Designing a minibinder against a Sphingobium DUF2218 protein

The binder covers a mostly helical surface on a DUF2218 domain-containing protein from an unclassified Sphingobium. Lysines, arginines and histidines lie there alongside exposed aromatic rings, with loops at the margins.

Target sequence: MAESHVTIATTNSRRYQSQLCKHWGHKLNVEEHETHAIVKLPQALLTMHADDDALNVHLRADEAEGLEAMKHVVTSHLDRFAFREAPFDYLWNDA

Starting binder, 88 residues: MTIREVEEAVERLIEAFRSGNLNSREVYRMIHAILYLIDVLIRMRRSADDEDRARIDDLGEALLDLYERILDRYKGLLDEEEDEADFN

The predicted pose of the binder on its target:
């Protein structure tokens, strides 16, 4: 079991969350709730919480390799949608 | 690629979208092209001066808008299992 989280400073957090959910929604299991979204990625479970000033991202994986791979999947997609602000400083906390 | 080459590619994508009546294979190809071009623009943006950055930002916004329109128009087609198995 491996977990990591990162907080991304942005005032566009809800827009980026919605865009990520829409992008993955036709291929993957995506659950959108009032305060968060859950995406079942191939190698990790992604949970996103959008605040006014931050997008909070959490990944949970069975294996460390899957966790690292899904970090790259998430950040590459976020960089595309957050094109004008990218790249973010992704300070993942593996604790 | 150059900014001019990206501009021309974006124009072609917009024209293809406006022609309508795309099959699933054409839709997936268009989506992949859009994402590829956004990746190109991200790389170009890193070293761009202010003038080029403004052009790059306009192109990136056009591509994101087109992507949203494709997903909206072709949602039924995309909900069907077209096995690209590509979530990049």
């Amino acid at each position: 079991m491996a977990e990591s989280h990162v907080t991304i400073a942005t005032t566009n957090s809800r827009r980026y969350q919605s865009q990520l959910c829409k992008h993955w929604g036709h291929k993957l299991n995506v659950e959108e709730h009032e305060t968060h979204a859950i995406v079942k990625l191939p190698q990790a479970l992604l949970t996103m919480h959008a605040d006014d000033d931050a997008l909070n991202v959490h990944l949970r994986a069975d294996e460390a390799e899957g966790l690292e791979a899904m970090k790259h999947v998430v950040t590459s997609h976020l960089d595309r949608f957050a094109f004008r602000e990218a790249p973010f400083d992704y300070l993942w906390n593996d604790a | 690629m150059t900014i001019r080459e990206v501009e021309e590619a974006v124009e072609r994508l917009i024209e293809a979208f406006r022609s309508g009546n795309l099959n699933s294979r054409e839709v997936y190809r268009m989506i992949h092209a859009i994402l590829y071009l956004i990746d190109v623009l991200i790389r170009m943006r890193r070293s761009a001066d202010d003038e080029d950055r403004a052009r790059i930002d306009d192109l990136g916004e056009a591509l994101l808008d087109l992507y949203e329109r494709i997903l909206d128009r072709y949602k039924g087609l995309l909900d069907e299992e077209e096995d690209e198995a590509d979530f990049n």

All structures and binding outcomes here come from computation, not measurement. Each variant is built on, and compared with, the best design so far, called the working design.

1. L78I leaves predicted affinity about the same. Leu78, in the binder's third helix, rests against target His26, whereas isoleucine only grazes target Lys27. Binder Asp86 picks up a contact with target Trp24, perhaps compensating. Leucine stays.

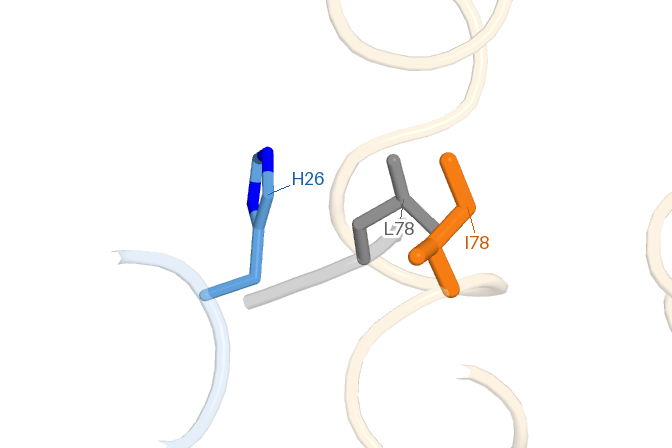
L78I beside target His26, with the old side chain gray, the new one orange and target residues blue. Only one of the repeated predictions is pictured each time, with dashes for its possible hydrogen bonds; a bond that most other predictions lack is treated as absent in the text.

2. N88I raises predicted affinity. The binder's last residue gives up backbone hydrogen bonds to target His77 and Arg80 and settles against target Leu28, Pro42 and Val73. This nonpolar patch plausibly suits isoleucine, although neighboring binder Phe87 loses touch with target Pro42. The variant becomes the working design.

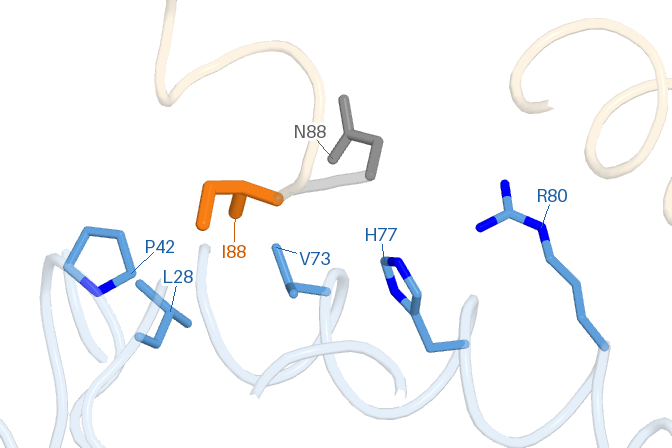
N88I with target Leu28, Pro42, Val73, His77 and Arg80.

3. With I56M, predicted affinity is essentially unchanged. Both side chains at this third-helix position merely brush target Phe83, so methionine's extra reach seems to find no use. Isoleucine is retained.

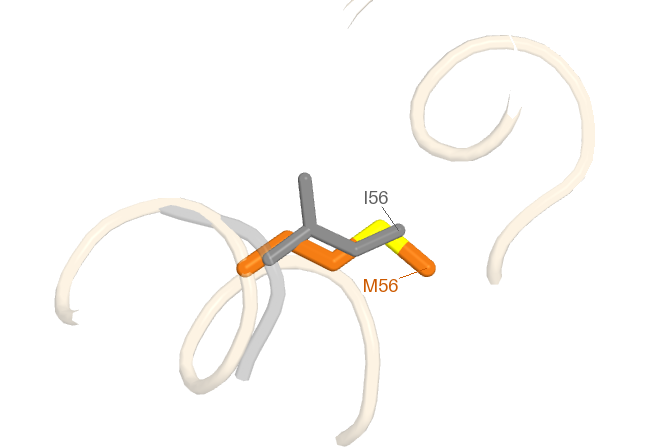
I56M, with no target residue near enough to draw.

4. E84F makes no clear difference to predicted affinity. Glu84, in the binder's tail, skims target Lys27, Leu28 and Pro42, and phenylalanine skims only Lys27. A hydrophobic ring offers little unless it is buried, and the mutation is dropped.

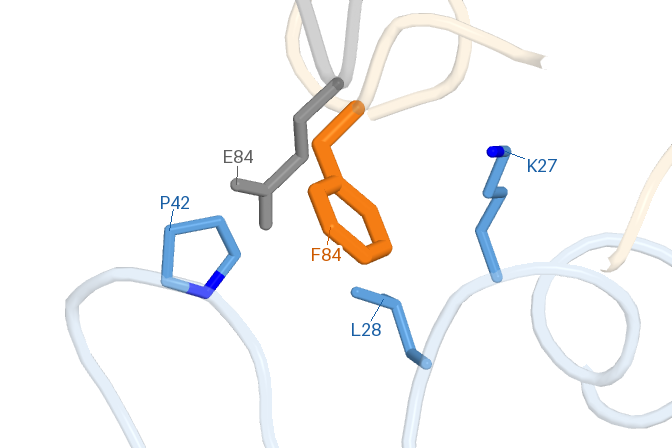
E84F with target Lys27, Leu28 and Pro42.

5. Predicted affinity is lower with I38S. Position 38, in the binder's second helix, lies against target Arg80 before and after. Serine probably covers less of the arginine's long side chain, and it is also a poorer helix former. The working design keeps isoleucine.

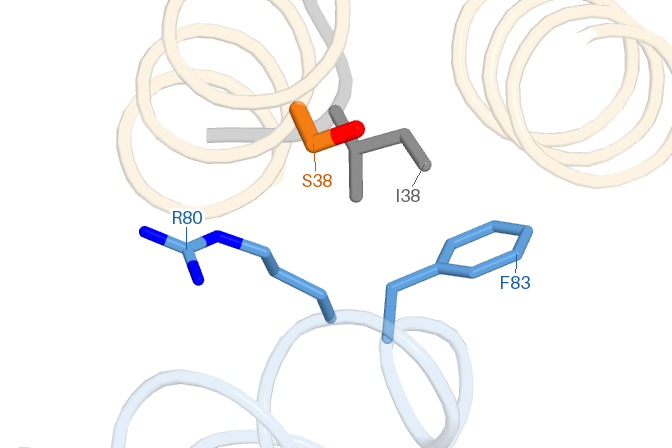
I38S with target Arg80 and Phe83.

6. E81N has no appreciable effect on predicted affinity. Glu81, in the binder's tail, has only a glancing contact with target Lys27, and asparagine has no steady partner. The charge appears to contribute little, and the variant is set aside.

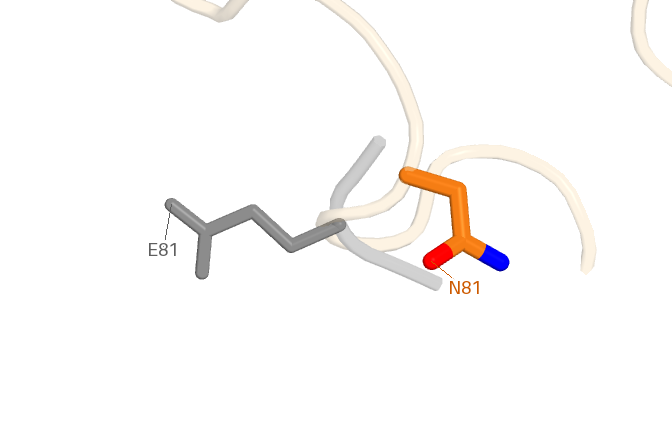
E81N, with the old binder laid onto the new pose and no target residue close enough to show.

7. Y67M gives a much higher predicted affinity. In the binder's third helix, Tyr67 hydrogen-bonds to target His23 and presses against both it and target Phe81. Methionine keeps the packing without the hydrogen bond. New hydrogen bonds join binder Tyr28 to target Lys27 and binder Asp72 to target His26, while binder Ile88 leaves target Pro42 and Val73. The slimmer, flexible side chain may let the helices seat better. Met67 is carried forward.

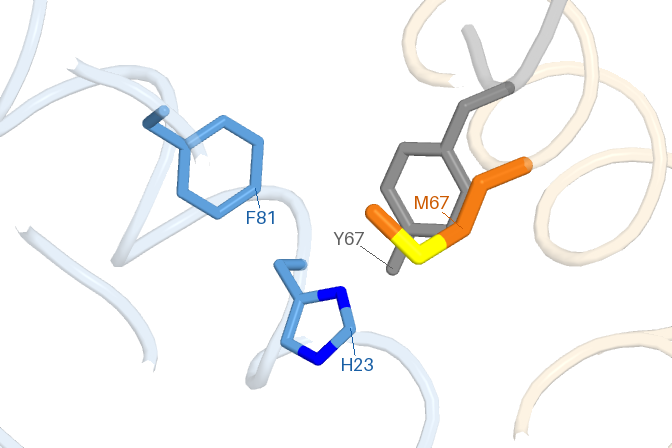
Y67M with target His23 and Phe81.

8. E61Q+L64F+E81M lowers predicted affinity sharply. In the binder's third helix, Gln61 makes a hydrogen bond to target Arg84 in place of a salt bridge, and Phe64 touches target Phe81 but loses the contact leucine had with target Phe83. Binder Met81 remains marginal. The hydrogen bonds gained in variant 7 also disappear. Lost charge pairing and extra bulk are both plausible causes, but they cannot be separated. None of the mutations is kept.

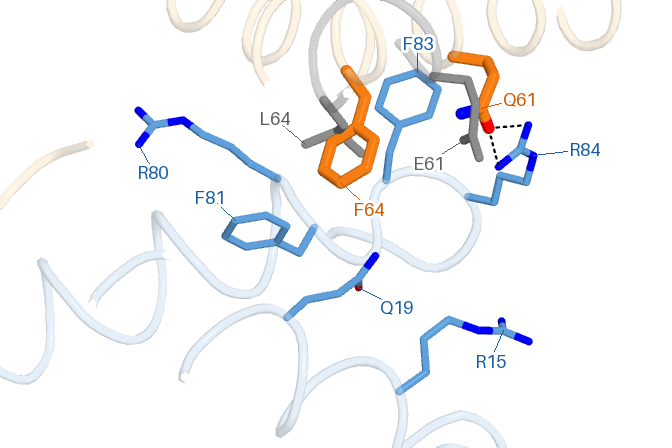
L64F+E61Q with target Arg15, Gln19, Arg80, Phe81, Phe83 and Arg84.

9. Predicted affinity is far lower for I38R+E61D+E68Q. No reliable pose emerges, so only the old contacts can guide us. The mutations put a positive charge beside target Arg80, shorten the acid that pairs with target Arg84, and neutralize the one that pairs with target Lys22. Any of these could matter, and the variant is discarded.

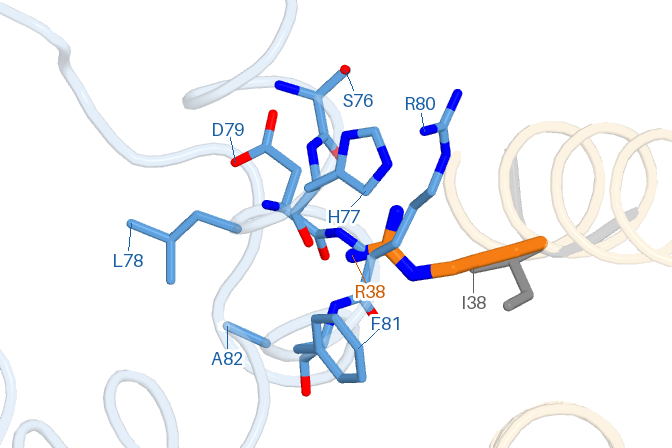
I38R, laid onto the earlier design's pose, with target residues Ser76 through Ala82.

10. I42D causes a large drop in predicted affinity. Ile42, in the binder's second helix, nestles against target Asp79, Arg80 and Phe83, while the aspartate variant cannot be placed with confidence. Aspartate would remove nonpolar packing and bring a negative charge near target Asp79, a likely explanation. Ile42 stays.

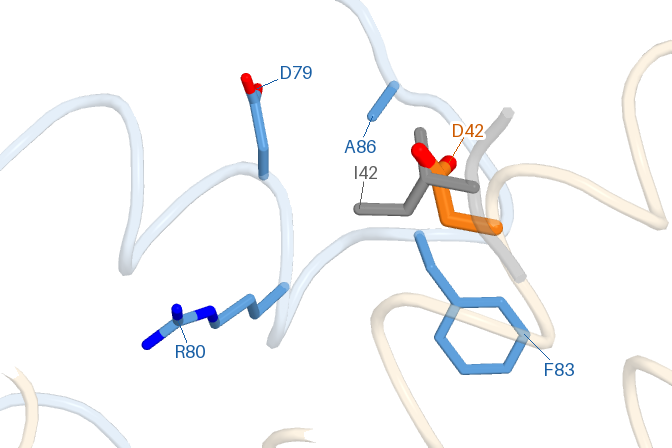
I42D with target Asp79, Arg80, Phe83 and Ala86.

11. N23T+L35E yields higher predicted affinity. Binder loop position 23 has no lasting target contact in either form. In the second helix, Glu35 lies along target Arg80 as leucine did, now with a complementary charge. Elsewhere, binder Ile42 trades target Arg80 for Ala86, and the backbone of binder Leu78 hydrogen-bonds to target Lys27. Charge matching is an attractive explanation, but neither mutation is tested alone. Both enter the working design.

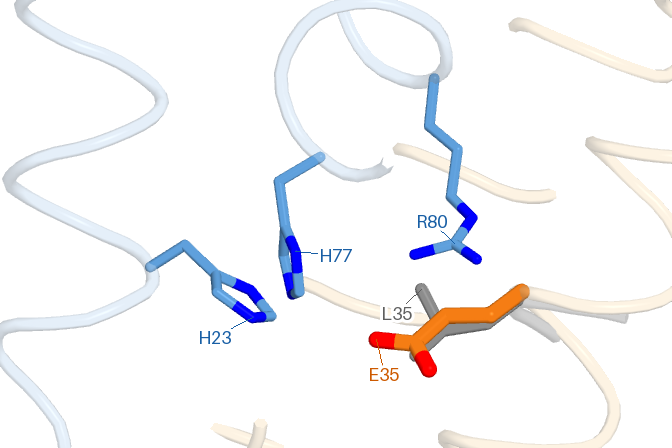
L35E with target His23, His77 and Arg80.

12. With I38W, predicted affinity falls a long way. Tryptophan still meets target Arg80, but binder Glu61 and Leu64 lose target Phe83, and binder Ile42 loses target Ala86. The large ring probably pushes its neighbors out of place. Together with serine, it suggests that this position favors a medium-sized side chain. The variant is dropped.

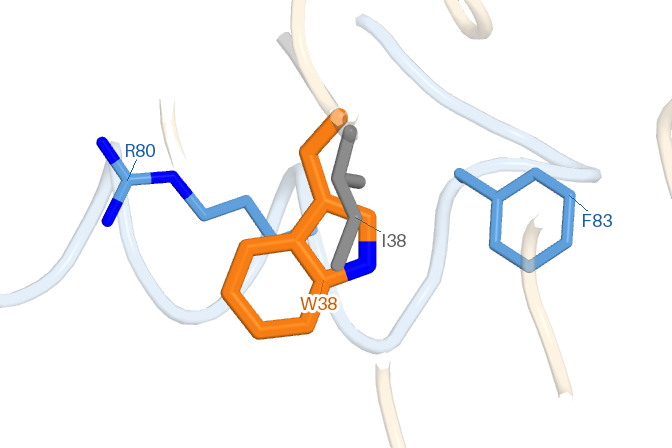
I38W with target Arg80 and Phe83.

13. D57W+E84D+F87E makes predicted affinity much lower. Trp57, in the binder's third helix, still touches target Arg84 but loses aspartate's salt bridge to it and the contact with target Phe83. In the tail, Asp84 lets go of target Leu28, and Glu87 holds none of the packing phenylalanine had with target His23, Trp24, His26 and Lys27. With several anchors gone together, no single mutation can be blamed. The working design stands.

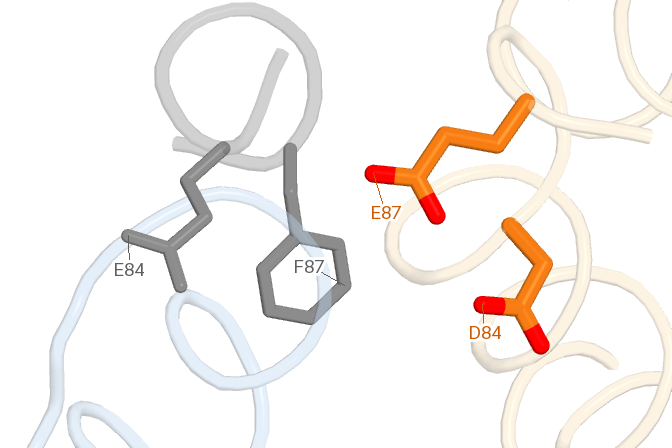
F87E+E84D, with the old binder laid onto the new pose and no target residue within drawing range.

14. Under E35D, predicted affinity is far lower. Binder Asp35 forms a salt bridge with target Arg80 where glutamate packed against it, but binder Asp39 loses its own bridge to that arginine. Binder Met67 also leaves target His23, and binder Asp72 no longer hydrogen-bonds to target His26. The shorter acid may draw the interface into a poorer arrangement, so a new salt bridge need not be a net gain. Glu35 is retained.

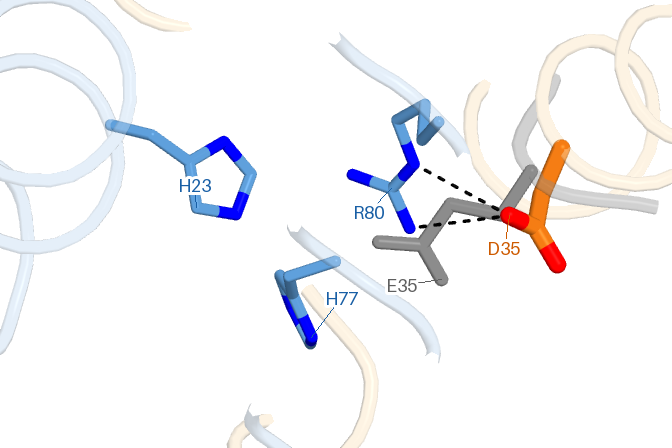
E35D with target His23, His77 and Arg80.

15. Predicted affinity is higher with A16R+I38Q+D79R. Position 16, in the binder's first helix, stays clear of the target. Binder Gln38 preserves the packing on target Arg80, consistent with a preference for medium size. In the third helix, binder Asp79 scarcely reaches target His26, whereas arginine lies against it and hydrogen-bonds to the backbone of target Gly25 and His26. Binder Lys75 also gains contact with target His26. The arginine's reach is a plausible source of the gain, though it is not isolated. All three mutations are carried forward.

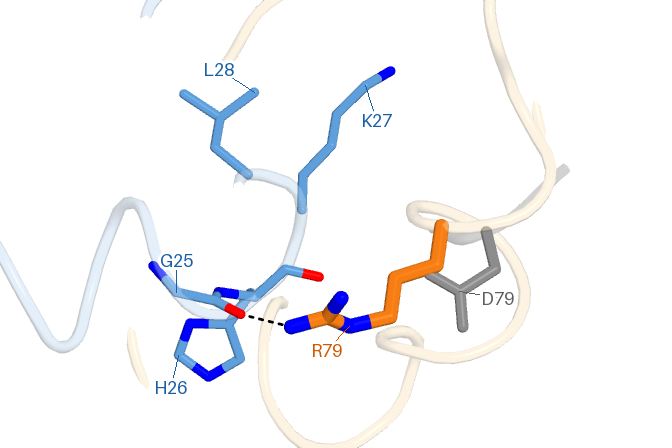
D79R with target Gly25, His26, Lys27 and Leu28.

16. R43A+E68A+L78I leaves predicted affinity roughly level. Binder position 43, in the second helix, has no steady target partner either way. Binder Ala68 gives up the packing and salt bridge with target Lys22, while binder Ile78 turns a faint contact with target Lys27 into packing and a backbone hydrogen bond. Either the effects cancel or each is small. The variant is not adopted.

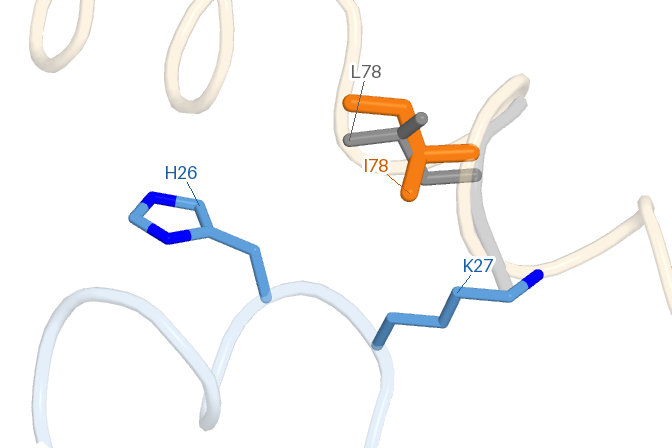
L78I with target His26 and Lys27.

17. I31K produces no clear shift in predicted affinity. Ile31, in the binder's second helix, makes no steady target contact, and lysine only brushes target His23. The binder's tail exchanges contacts at target Pro42 and Val73 for others at Lys27 and Leu28, with no apparent net benefit. Isoleucine stays.

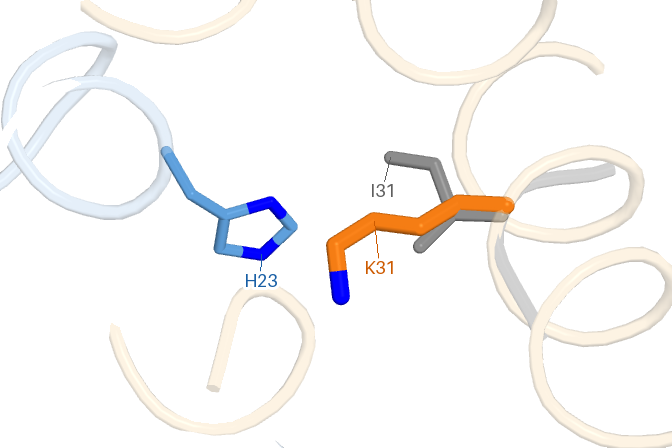
I31K beside target His23.

The best design overall is variant 15, which carries A16R+N23T+L35E+I38Q+Y67M+D79R+N88I. Its modelled interface is confident, and its predicted affinity is much higher than that of the starting binder.

Final binder: MTIREVEEAVERLIERFRSGNLTSREVYRMIHAIEYLQDVLIRMRRSADDEDRARIDDLGEALLDLMERILDRYKGLLREEEDEADFI

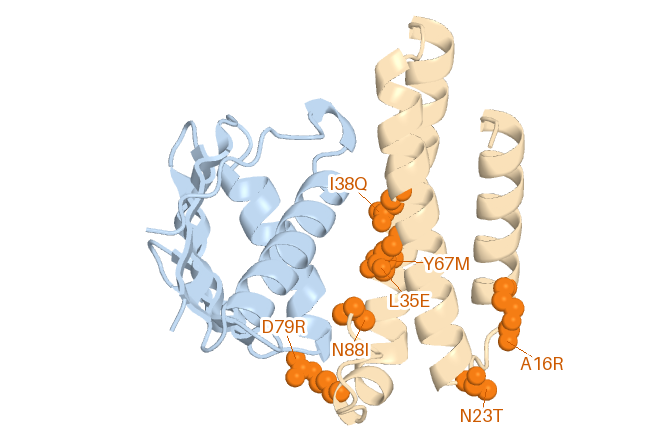
The final complex, with the target pale blue, the binder pale orange and side chains that differ from the start as orange spheres.

What does this target want from a binder? Around target Arg80 and Arg84, the predictions favor acidic partners: binder Glu35 and Asp39 pair with the first in the final model, and Asp57 and Glu61 with the second. Length matters as well as charge, since position 35 prefers glutamate to aspartate. Nonpolar binder Ile42 and Leu64 cover target Phe83, with Leu64 also reaching target Phe81, and position 38 suits a medium-sized isoleucine or glutamine.

At target His23, the predictions favor methionine over tyrosine at binder position 67. Binder Tyr28, Asp72 and Arg79 supply hydrogen bonds along target Gly25 to Lys27. The tail does well with hydrophobic Phe87 and Ile88, although its exact contacts shift between models.

The predictions argue against aspartate at binder position 42 and against very small or very bulky side chains at 38. Less certainly, because these mutations come in groups, they discourage removing the acids at 57 and 61, enlarging Leu64 or putting a charge at 87. The single substitutions at binder positions 31, 56, 78, 81 and 84 make little predicted difference.